# Changing a Nanobody Against a Helical Bacterial Protein: A Worked Example

The target is a bacterial DUF1492 domain-containing protein. The surface that the binder covers is mostly helical. Leucines form a greasy patch on it, many aspartates and glutamates make much of the rest negatively charged, and a few lysines and an arginine add positive charge. The binder is a nanobody, a single antibody domain that makes contact mainly through three loops, CDR1, CDR2 and CDR3. Every structure and every outcome below was computed; none was measured in a laboratory.

Target sequence: MASAKVLYNLEKTMNTYKELKKKLEMLSMSIIKIRPMDGNNNSKITILDKLLEMDDMLDGLDEKEEMLLRLVYLEGTTFEKASSTIGVSRATAFRMRDRAATKIYEMKGRIYVSMPGCV

Starting binder sequence: QVQLVESGGGLVQPGGSLRLSCVASGFTSSDYVTNWFRQAPGKEREFVAGVQTIRDRTYYADSVKGRFTVSRDDAKNTVYLQMNSLKPEDTGVYYCKRNDYDIFLLLWGQGTQVTVSS

Backbone model:
């Protein structure tokens, strides 16, 4: 079972991802309110750089682990519904969340190497 | 309908070459990452190579550096994996995965089989 510190880090990490995605959507959706390209482009690239880093971390998870985290924390699905969607019991889904949380916690202590060119 | 479809797999002798294609259909976008993964029977899926469009960078697993090249053709909405000097250990099902930041979707293709044997 993952510690409270590890689970708190997961929640903060996924919350940060969700907030960055929302900011990117707001920057990208206004056709009528065109902002200065240099200023908006720099902000957009900074957000995209952070999202790229976070997606690289999520790519290091098992496929069902990644799907579970995206359903629960990014889409707001319950653990019951998410577990049904990925084809596992609710108890298995919580164990998968704990494993994924531990992996993410360990990755934040170093550069993840799923893209070996960046070691 | 939004999807990715891989193609270009096949049977090839060691030292041969193949080019895989990952075609995105039902949408267009400019900000995305497409990564290639592979999975051999009984093994975990592993990263092979990828491209991100934000800074136009490519990435490779150590086991494929110098042999594989990822590229893209935006007019065809396609990402390619050129595989040269193929080895038996390159055998597996190859998948493309796309994180798209314009349509905000994560997409997987269904995979294409690559078999390298004499």
């Amino acid at each position: 079972m993952a510690s409270a510190k590890v689970l708190y880090n997961l929640e903060k990490t996924m919350n940060t991802y969700k907030e960055l995605k929302k900011k990117l959507e707001m920057l990208s959706m206004s056709i009528i309110k065109i902002r200065p390209m240099d200023g908006n482009n720099n902000s957009k690239i900074t957000i995209l750089d952070k999202l790229l880093e976070m997606d690289d971390m999520l790519d290091g998870l098992d496929e069902k682990e990644e799907m579970l985290l995206r359903l629960v924390y990014l889409e707001g699905t319950t653990f019951e519904k998410a577990s049904s969607t990925i084809g596992v019991s609710r108890a298995t889904a919580f164990r998968m969340r704990d494993r994924a949380a531990t992996k993410i916690y360990e990755m934040k202590g170093r550069i993840y190497v799923s893209m070996p060119g960046c070691v | 309908q939004v999807q990715l479809v891989e193609s270009g797999g096949g049977l090839v002798q060691p030292g041969g070459s193949l080019r895989l294609s990952c075609v995105a259909s039902g949408f267009t976008s400019s900000d995305y990452v497409t990564n290639w993964f592979r999975q051999a029977p009984g093994k975990e899926r592993e990263f092979v190579a990828g491209v991100q469009t934000i800074r136009d960078r490519t990435y490779y697993a150590d086991s494929v550096k110098g042999r594989f090249t990822v590229s893209r053709d935006d007019a065809k909405n396609t990402v390619y994996l050129q595989m040269n000097s193929l080895k038996p250990e390159d055998t597996g099902v190859y998948y493309c995965k796309r994180n798209d930041y314009d349509i905000f979707l994560l997409l997987w293709g269904q995979g294409t089989q690559v078999t390298v044997s004499s």

Residues are numbered sequentially along each chain, not by an antibody scheme. In the starting model, the binder's CDR3 did much of the work. Its Tyr101 lay against the target's Leu48, Leu51 and Leu52 and hydrogen-bonded to Asp55, its Phe104 covered Lys21, Leu24 and Glu25, and its Lys97 formed salt bridges with Asp59 and Glu66. From CDR2, the binder's Arg55 paired with the target's Asp49. From CDR1, its Asn35 hydrogen-bonded to Asp59.

Each candidate below was compared with the parent, the best design so far, and replaced it only if it ranked higher.

1. The first candidate carried one change in CDR3, Asn99 to Arg. It ranked higher than the starting design and became the parent. Asn99 had touched the target's Asp55 and hydrogen-bonded to Arg70. Arg99 kept the contact with Asp55 and formed salt bridges with Asp55 and Asp59. A likely reason is charge: a positive side chain suits this acidic part of the target better than a neutral one.

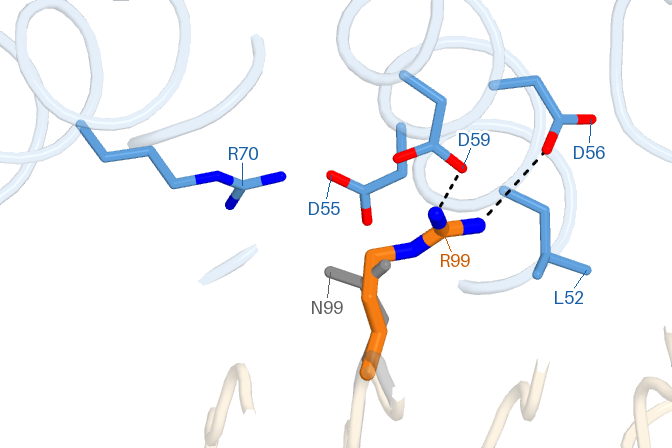
Asn99 to Arg, with the old side chain in gray, the new one in orange, and the target's Leu52, Asp55, Asp56, Asp59 and Arg70 in blue. These views use one predicted model apiece and draw its polar contacts as dashes; the text follows the consensus of the predictions, so the two can differ.

2. The next candidate changed the same CDR3 residue, Arg99 to Tyr. Its predicted affinity decreased greatly, and the parent stayed. Arg99 had paired with the target's Asp55 and Asp59. With Tyr99, the modelling gave no binding pose that could be trusted, so there are no new contacts to compare. Tyrosine is large but uncharged, and losing the positive charge probably contributed.

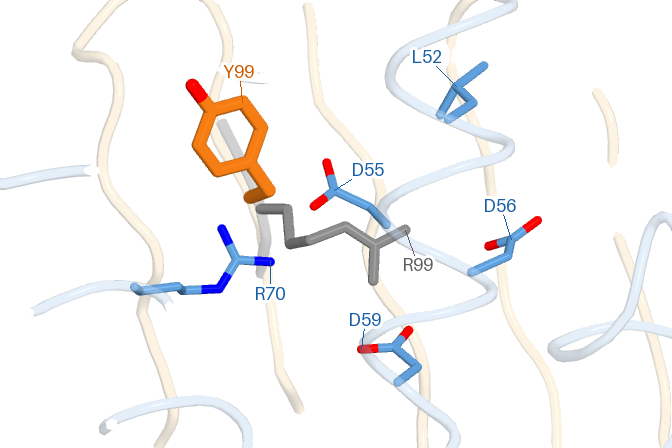
Arg99 to Tyr, laid onto the earlier design's pose, with the target's Leu52, Asp55, Asp56, Asp59 and Arg70.

3. Two CDR3 changes came together here, Arg99 to Gln and Phe104 to Trp. The pair was a far poorer predicted binder than the parent, which was kept. Arg99 had held the two aspartates, and Phe104 had rested on the target's Lys21, Leu24, Glu25 and Leu51. No reliable pose emerged, and the result cannot be divided between the changes. Glutamine is polar but cannot form Arg99's salt bridges, which may be part of the cause.

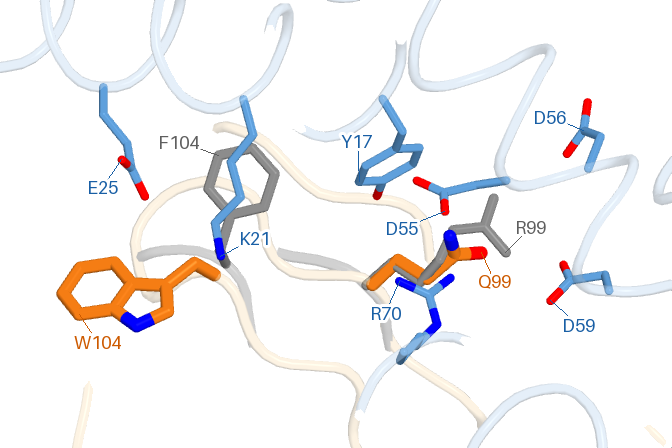
Arg99 to Gln and Phe104 to Trp, laid onto the earlier design's pose, with the target's Tyr17, Lys21, Glu25, Asp55, Asp56, Asp59 and Arg70.

4. This candidate changed Phe104, in CDR3, to Tyr. The predicted effect was negative, and the parent was retained. Tyr104 still touched the target's Leu24 and Glu25 but no longer Lys21 or Leu51. Elsewhere, the binder's Asn35 lost its hydrogen bond to Asp59, and Lys97 its salt bridge with Glu66. The added hydroxyl makes the ring more polar, which may suit this partly greasy site less well.

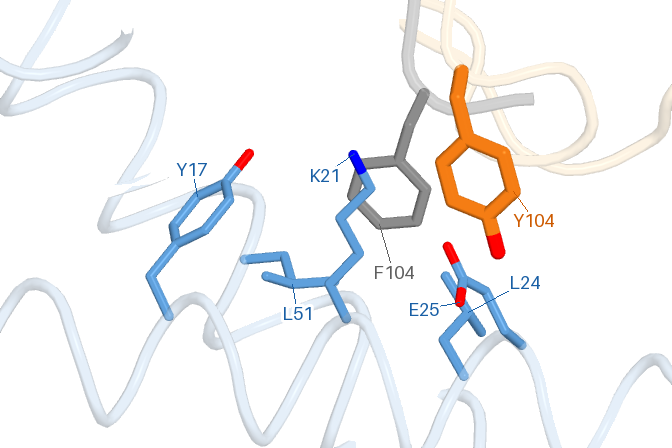
Phe104 to Tyr, with the target's Tyr17, Lys21, Leu24, Glu25 and Leu51.

5. Tyr101, at the center of the CDR3 contacts, was changed to Phe. The change was computed to be strongly unfavorable, and the parent stayed. Tyr101 had lain against the target's Leu48, Leu51, Leu52 and Asp55 and hydrogen-bonded to Asp55. Phenylalanine keeps the ring but lacks the hydroxyl, so the lost hydrogen bond is a plausible cause. With no dependable pose, the contacts cannot confirm it.

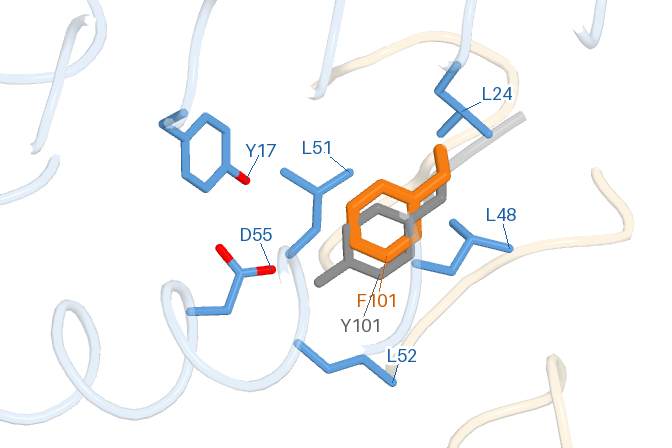
Tyr101 to Phe, with the target's Tyr17, Leu24, Leu48, Leu51, Leu52 and Asp55.

6. Another pair in CDR3 followed, Lys97 to Arg and Tyr101 to Asn. It ranked far lower than the parent, which was kept. Lys97 had bridged the target's Asp59 and Glu66, and arginine would keep that positive charge. Asparagine is polar but has no aromatic ring to cover the leucines, a probable weakness. Still, no trustworthy pose was found, and the two changes were not separated.

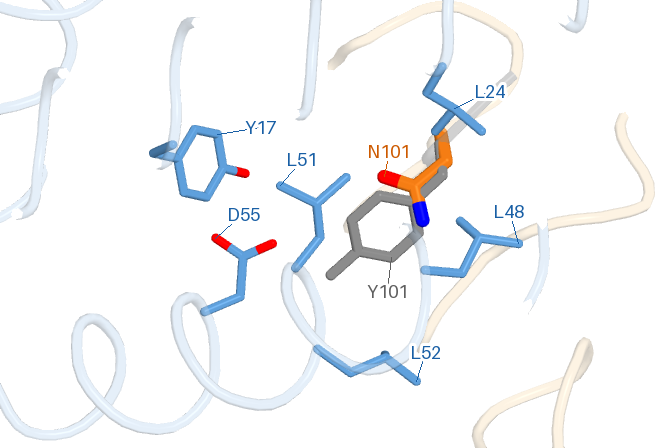
Tyr101 to Asn, laid onto the earlier design's pose, with the target's Tyr17, Leu24, Leu48, Leu51, Leu52 and Asp55.

7. The next candidate joined a CDR2 change, Arg55 to Thr, to a CDR3 change, Leu106 to Asn. Predicted affinity decreased sharply, so the parent remained. Arg55 had formed a salt bridge with the target's Asp49, and Leu106 had rested on Arg70. Threonine is neutral and cannot replace that salt bridge, which may have mattered. The model settled on no clear pose, and the share of each change is unknown.

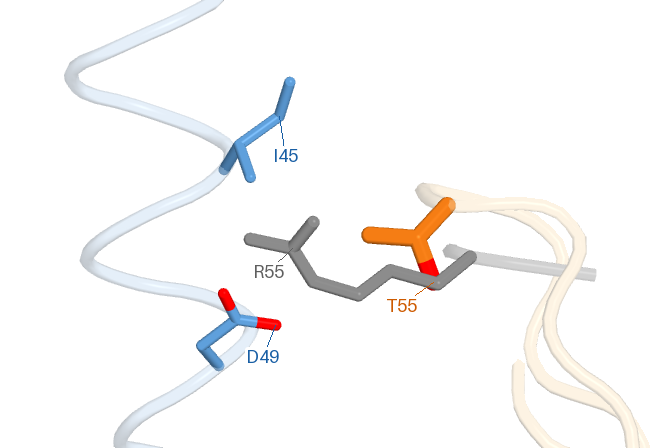
Arg55 to Thr, with the target's Ile45 and Asp49.

8. In CDR1, Asp31 was changed to Asn. The candidate ranked level with the parent, which was therefore kept. Asp31 had formed a salt bridge with the target's Lys44, whereas Asn31 made only slight contact with Leu48. Asparagine is similar in size but uncharged. The even result suggests that this salt bridge counted for little in the prediction.

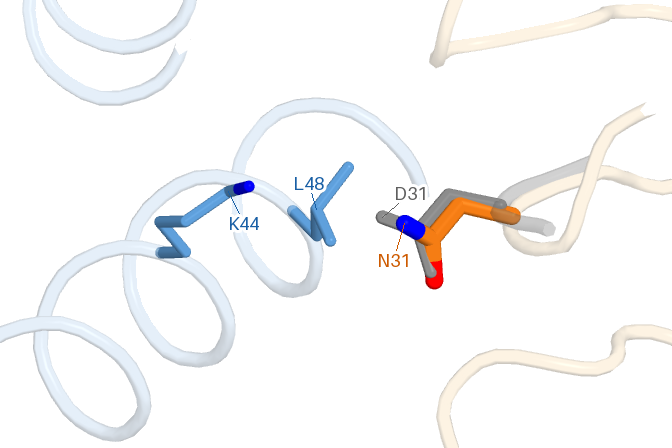
Asp31 to Asn, with the target's Lys44 and Leu48.

9. Tyr59, in CDR2, was changed to Ser together with Phe104 to Trp in CDR3. This was a better predicted binder and became the new parent. Tyr59 had touched the target's Pro116, and Ser59 held no lasting contact. Trp104 covered Tyr17, Lys21, Leu24 and Leu51, gaining Tyr17 and giving up Glu25. Tryptophan's larger aromatic surface may explain the gain, but the pair was not tested apart.

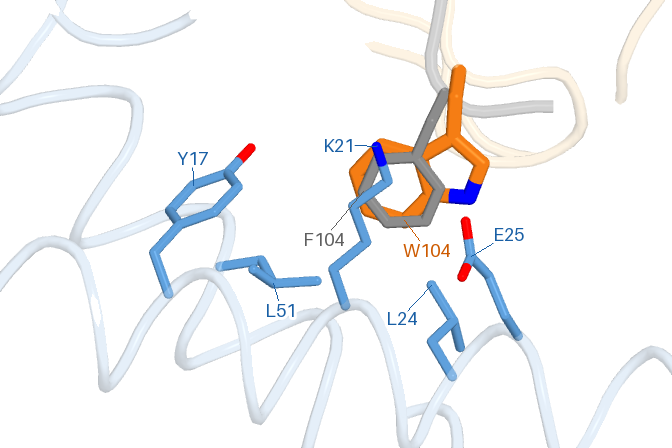
Phe104 to Trp, with the target's Tyr17, Lys21, Leu24, Glu25 and Leu51.

10. Leu106, near the end of CDR3, was changed to Ile. The computed effect was close to neutral, and the parent stayed. Both side chains rested on the target's Arg70. The binder's Arg45 exchanged its salt bridge with Glu63 for hydrogen bonds to the backbone of Asp59 and Leu61, while Arg99 lost its salt bridge with Asp55. Leucine and isoleucine are alike in size and greasiness, which fits the even result.

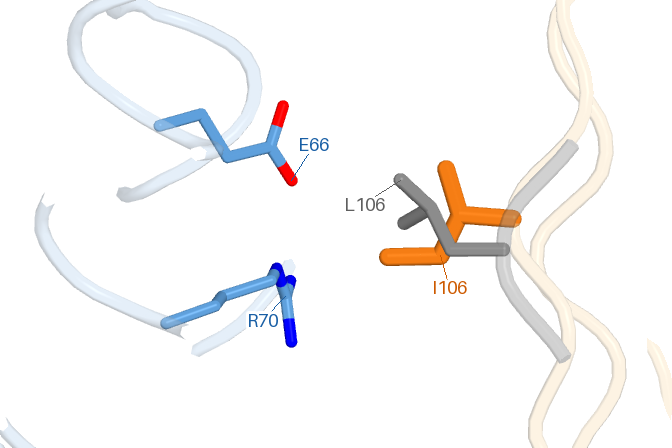
Leu106 to Ile, with the target's Glu66 and Arg70.

11. The same residue was then changed from Leu106 to Phe. The change was computed to be favorable, and the candidate became the parent. Phe106 still rested on the target's Arg70. Arg45 shifted just as it had with Ile106, so that shift does not explain the difference. Arg99 gained a hydrogen bond to the backbone of Leu52 but lost its salt bridge with Asp55. An aromatic ring against a positively charged side chain is often favorable, and this may be the reason.

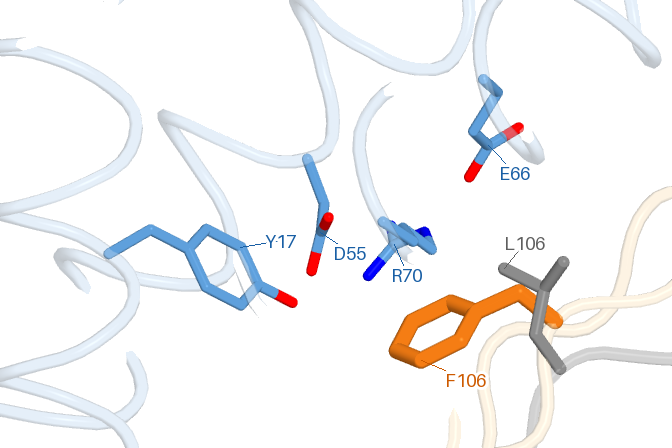
Leu106 to Phe, with the target's Tyr17, Asp55, Glu66 and Arg70.

12. Two methionines were introduced together, Arg55 to Met in CDR2 and Phe106 to Met in CDR3. The candidate ranked lower than the parent, which was kept. Met55 touched the target's Ile45 and Asp49 but could not keep Arg55's salt bridge with Asp49. Met106 still rested on Arg70, without an aromatic ring. Either loss could have contributed, and the pair does not show which weighed more.

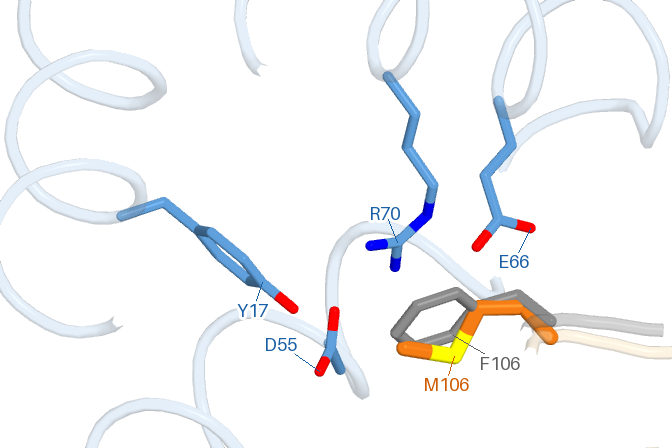
Phe106 to Met, with the target's Tyr17, Asp55, Glu66 and Arg70.

13. Asn35, in CDR1, was changed to Tyr. It proved a far poorer predicted binder, and the parent stayed. Asn35 had hydrogen-bonded to the target's Asp59; Tyr35 hydrogen-bonded to Asp56 instead. Nearby, the binder's Phe37 lost its contact with Asp59, and Arg45 lost its hydrogen bonds to the backbone of Asp59 and Leu61. Tyrosine is much bulkier than asparagine, and its size may have disturbed these neighbors.

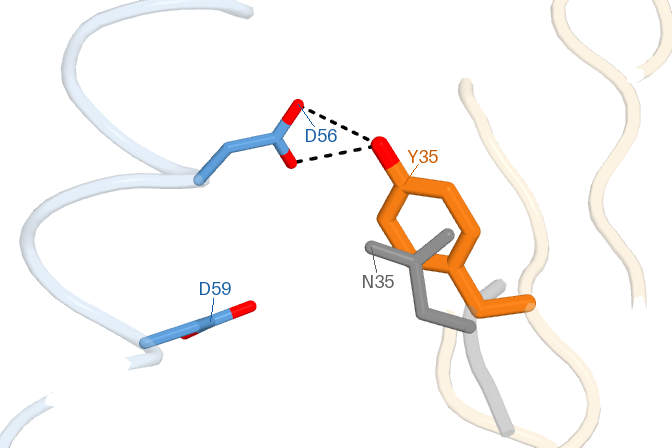
Asn35 to Tyr, with the target's Asp56 and Asp59.

14. Arg55, in CDR2, was changed to Lys. The candidate and the parent ranked about equally, so the parent was retained. Lys55 preserved the salt bridge with the target's Asp49, and its other contact moved from Asp49 to Ile45. Both side chains are long and positively charged, which probably explains why so little changed.

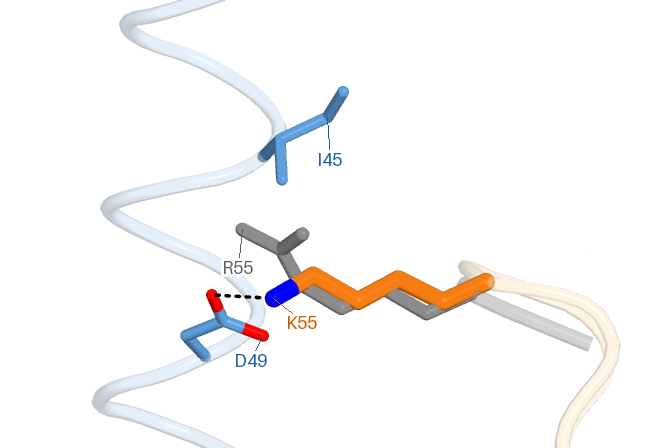
Arg55 to Lys, with the target's Ile45 and Asp49.

15. In CDR3, Arg99 was changed to Ser. The predicted effect was strongly negative, and the parent remained. By now Arg99 formed salt bridges with the target's Asp56 and Asp59, touched Asp55 and Asp56, and hydrogen-bonded to the backbone of Leu52. Serine is short and neutral, so it could hardly replace these contacts. No firm pose was obtained to show what took their place.

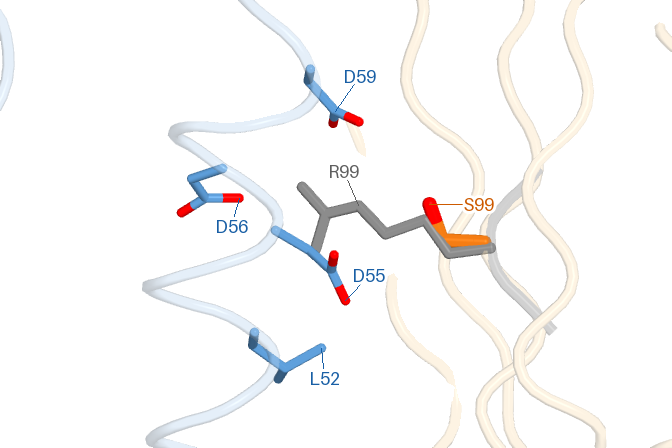
Arg99 to Ser, laid onto the earlier design's pose, with the target's Leu52, Asp55, Asp56 and Asp59.

16. Trp104, in CDR3, was changed to Glu. Predicted affinity decreased by a wide margin, and the parent was kept. Trp104 had covered the target's Tyr17, Lys21, Leu24 and Leu51. Glu104 formed a salt bridge with Lys21 but lost the rest. Arg99 also exchanged its salt bridge with Asp56 for ones with Asp55 and Glu66. One new charge pair apparently did not repay the lost aromatic surface.

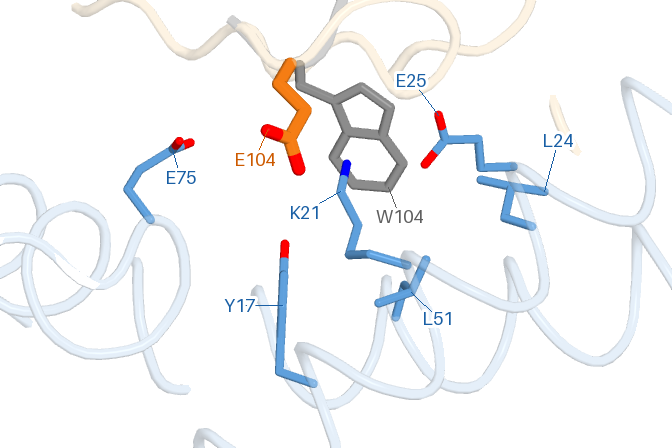
Trp104 to Glu, with the target's Tyr17, Lys21, Leu24, Glu25, Leu51 and Glu75.

17. Two CDR3 changes were combined, Arg99 to Glu and Phe106 to Leu. The candidate ranked far below the parent, which stayed. Glutamate would place a negative charge where Arg99 had met the target's aspartates, and like charges repel. That is a reasonable suspicion, not a proof, since no usable pose was found and Phe106 changed too.

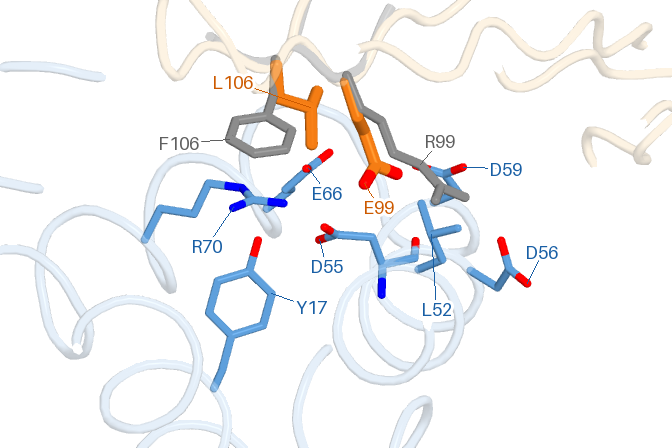
Arg99 to Glu and Phe106 to Leu, laid onto the earlier design's pose, with the target's Tyr17, Leu52, Asp55, Asp56, Asp59, Glu66 and Arg70.

18. The last candidate paired Arg99 to Ser with Phe106 to Gly, both in CDR3. It was computed to be highly unfavorable, and the parent was kept. The binder sat differently on the target: Ser99 touched Tyr112, and Gly106 came only marginally near Lys50. Two small side chains had replaced a charged one and an aromatic one, which may have weakened the hold on the original site. Ser99 alone had already ranked far lower, so the added cost of Gly106 is unclear.

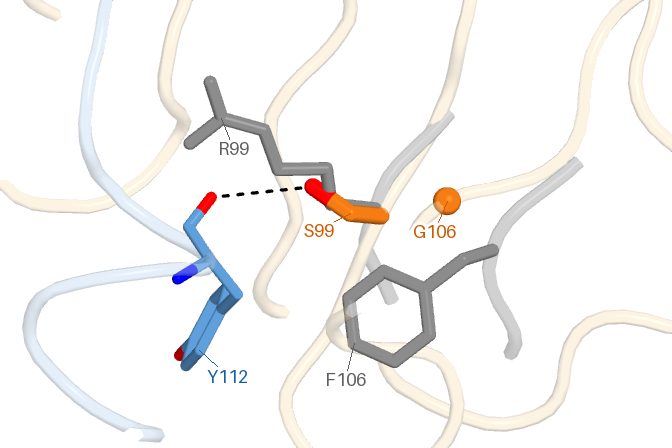
Arg99 to Ser and Phe106 to Gly, with the old binder laid onto the new pose and the target's Tyr112 drawn.

The best design overall was therefore the parent set by candidate 11. It carries Asn99 to Arg, Tyr59 to Ser, Phe104 to Trp and Leu106 to Phe, and it ranked far higher than the starting design.

Final binder sequence: QVQLVESGGGLVQPGGSLRLSCVASGFTSSDYVTNWFRQAPGKEREFVAGVQTIRDRTSYADSVKGRFTVSRDDAKNTVYLQMNSLKPEDTGVYYCKRRDYDIWLFLWGQGTQVTVSS

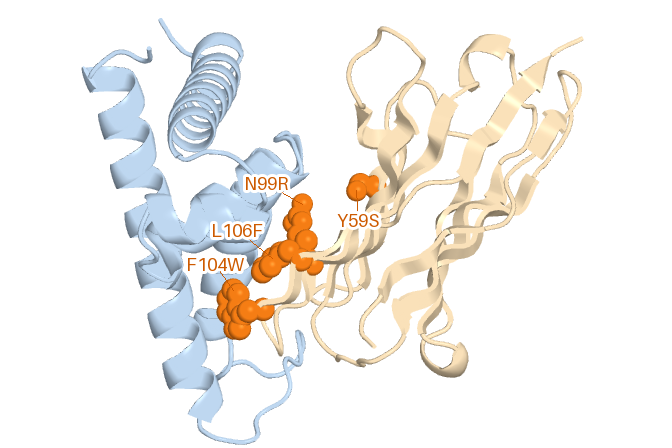
The whole final complex, with the target in pale blue, the binder in pale orange, and the side chains that differ from the start as orange spheres.

What does this target want from a binder? The predictions favor a CDR3 that joins positive charge to aromatic surface. At position 99 they favor arginine, facing the target's Asp55, Asp56 and Asp59. Asparagine ranked lower, and tyrosine and serine each ranked far lower on their own. Glutamine and glutamate also did badly, though only alongside other changes.

Position 101 calls for tyrosine, whose ring meets the target's leucines while its hydroxyl group can serve Asp55. Removing the hydroxyl alone was costly. At position 104, a broad, greasy aromatic side chain is favored over the target's Tyr17, Lys21, Leu24 and Leu51. Tyrosine and glutamate both ranked lower than the aromatic residue they replaced. Tryptophan looks best, although its gain came together with Ser59. At position 106, phenylalanine is favored against the target's Arg70, with leucine and isoleucine close to each other behind it.

Outside CDR3, position 55 appears to need a positive charge near the target's Asp49, and lysine served about as well as arginine. The neutral replacements there were tested only in pairs. At position 35, the predictions favor asparagine over the bulkier tyrosine. Position 31 seems tolerant, since losing its charge changed little. Lys97 faces the target's Asp59 and Glu66, but its own importance was never isolated.

The main things to avoid, then, are giving up the positive charge at position 99, the hydroxyl at 101 or the greasy ring at 104. A new contact is no guarantee of a gain: Glu104 and Tyr35 each formed one, yet both ranked far lower.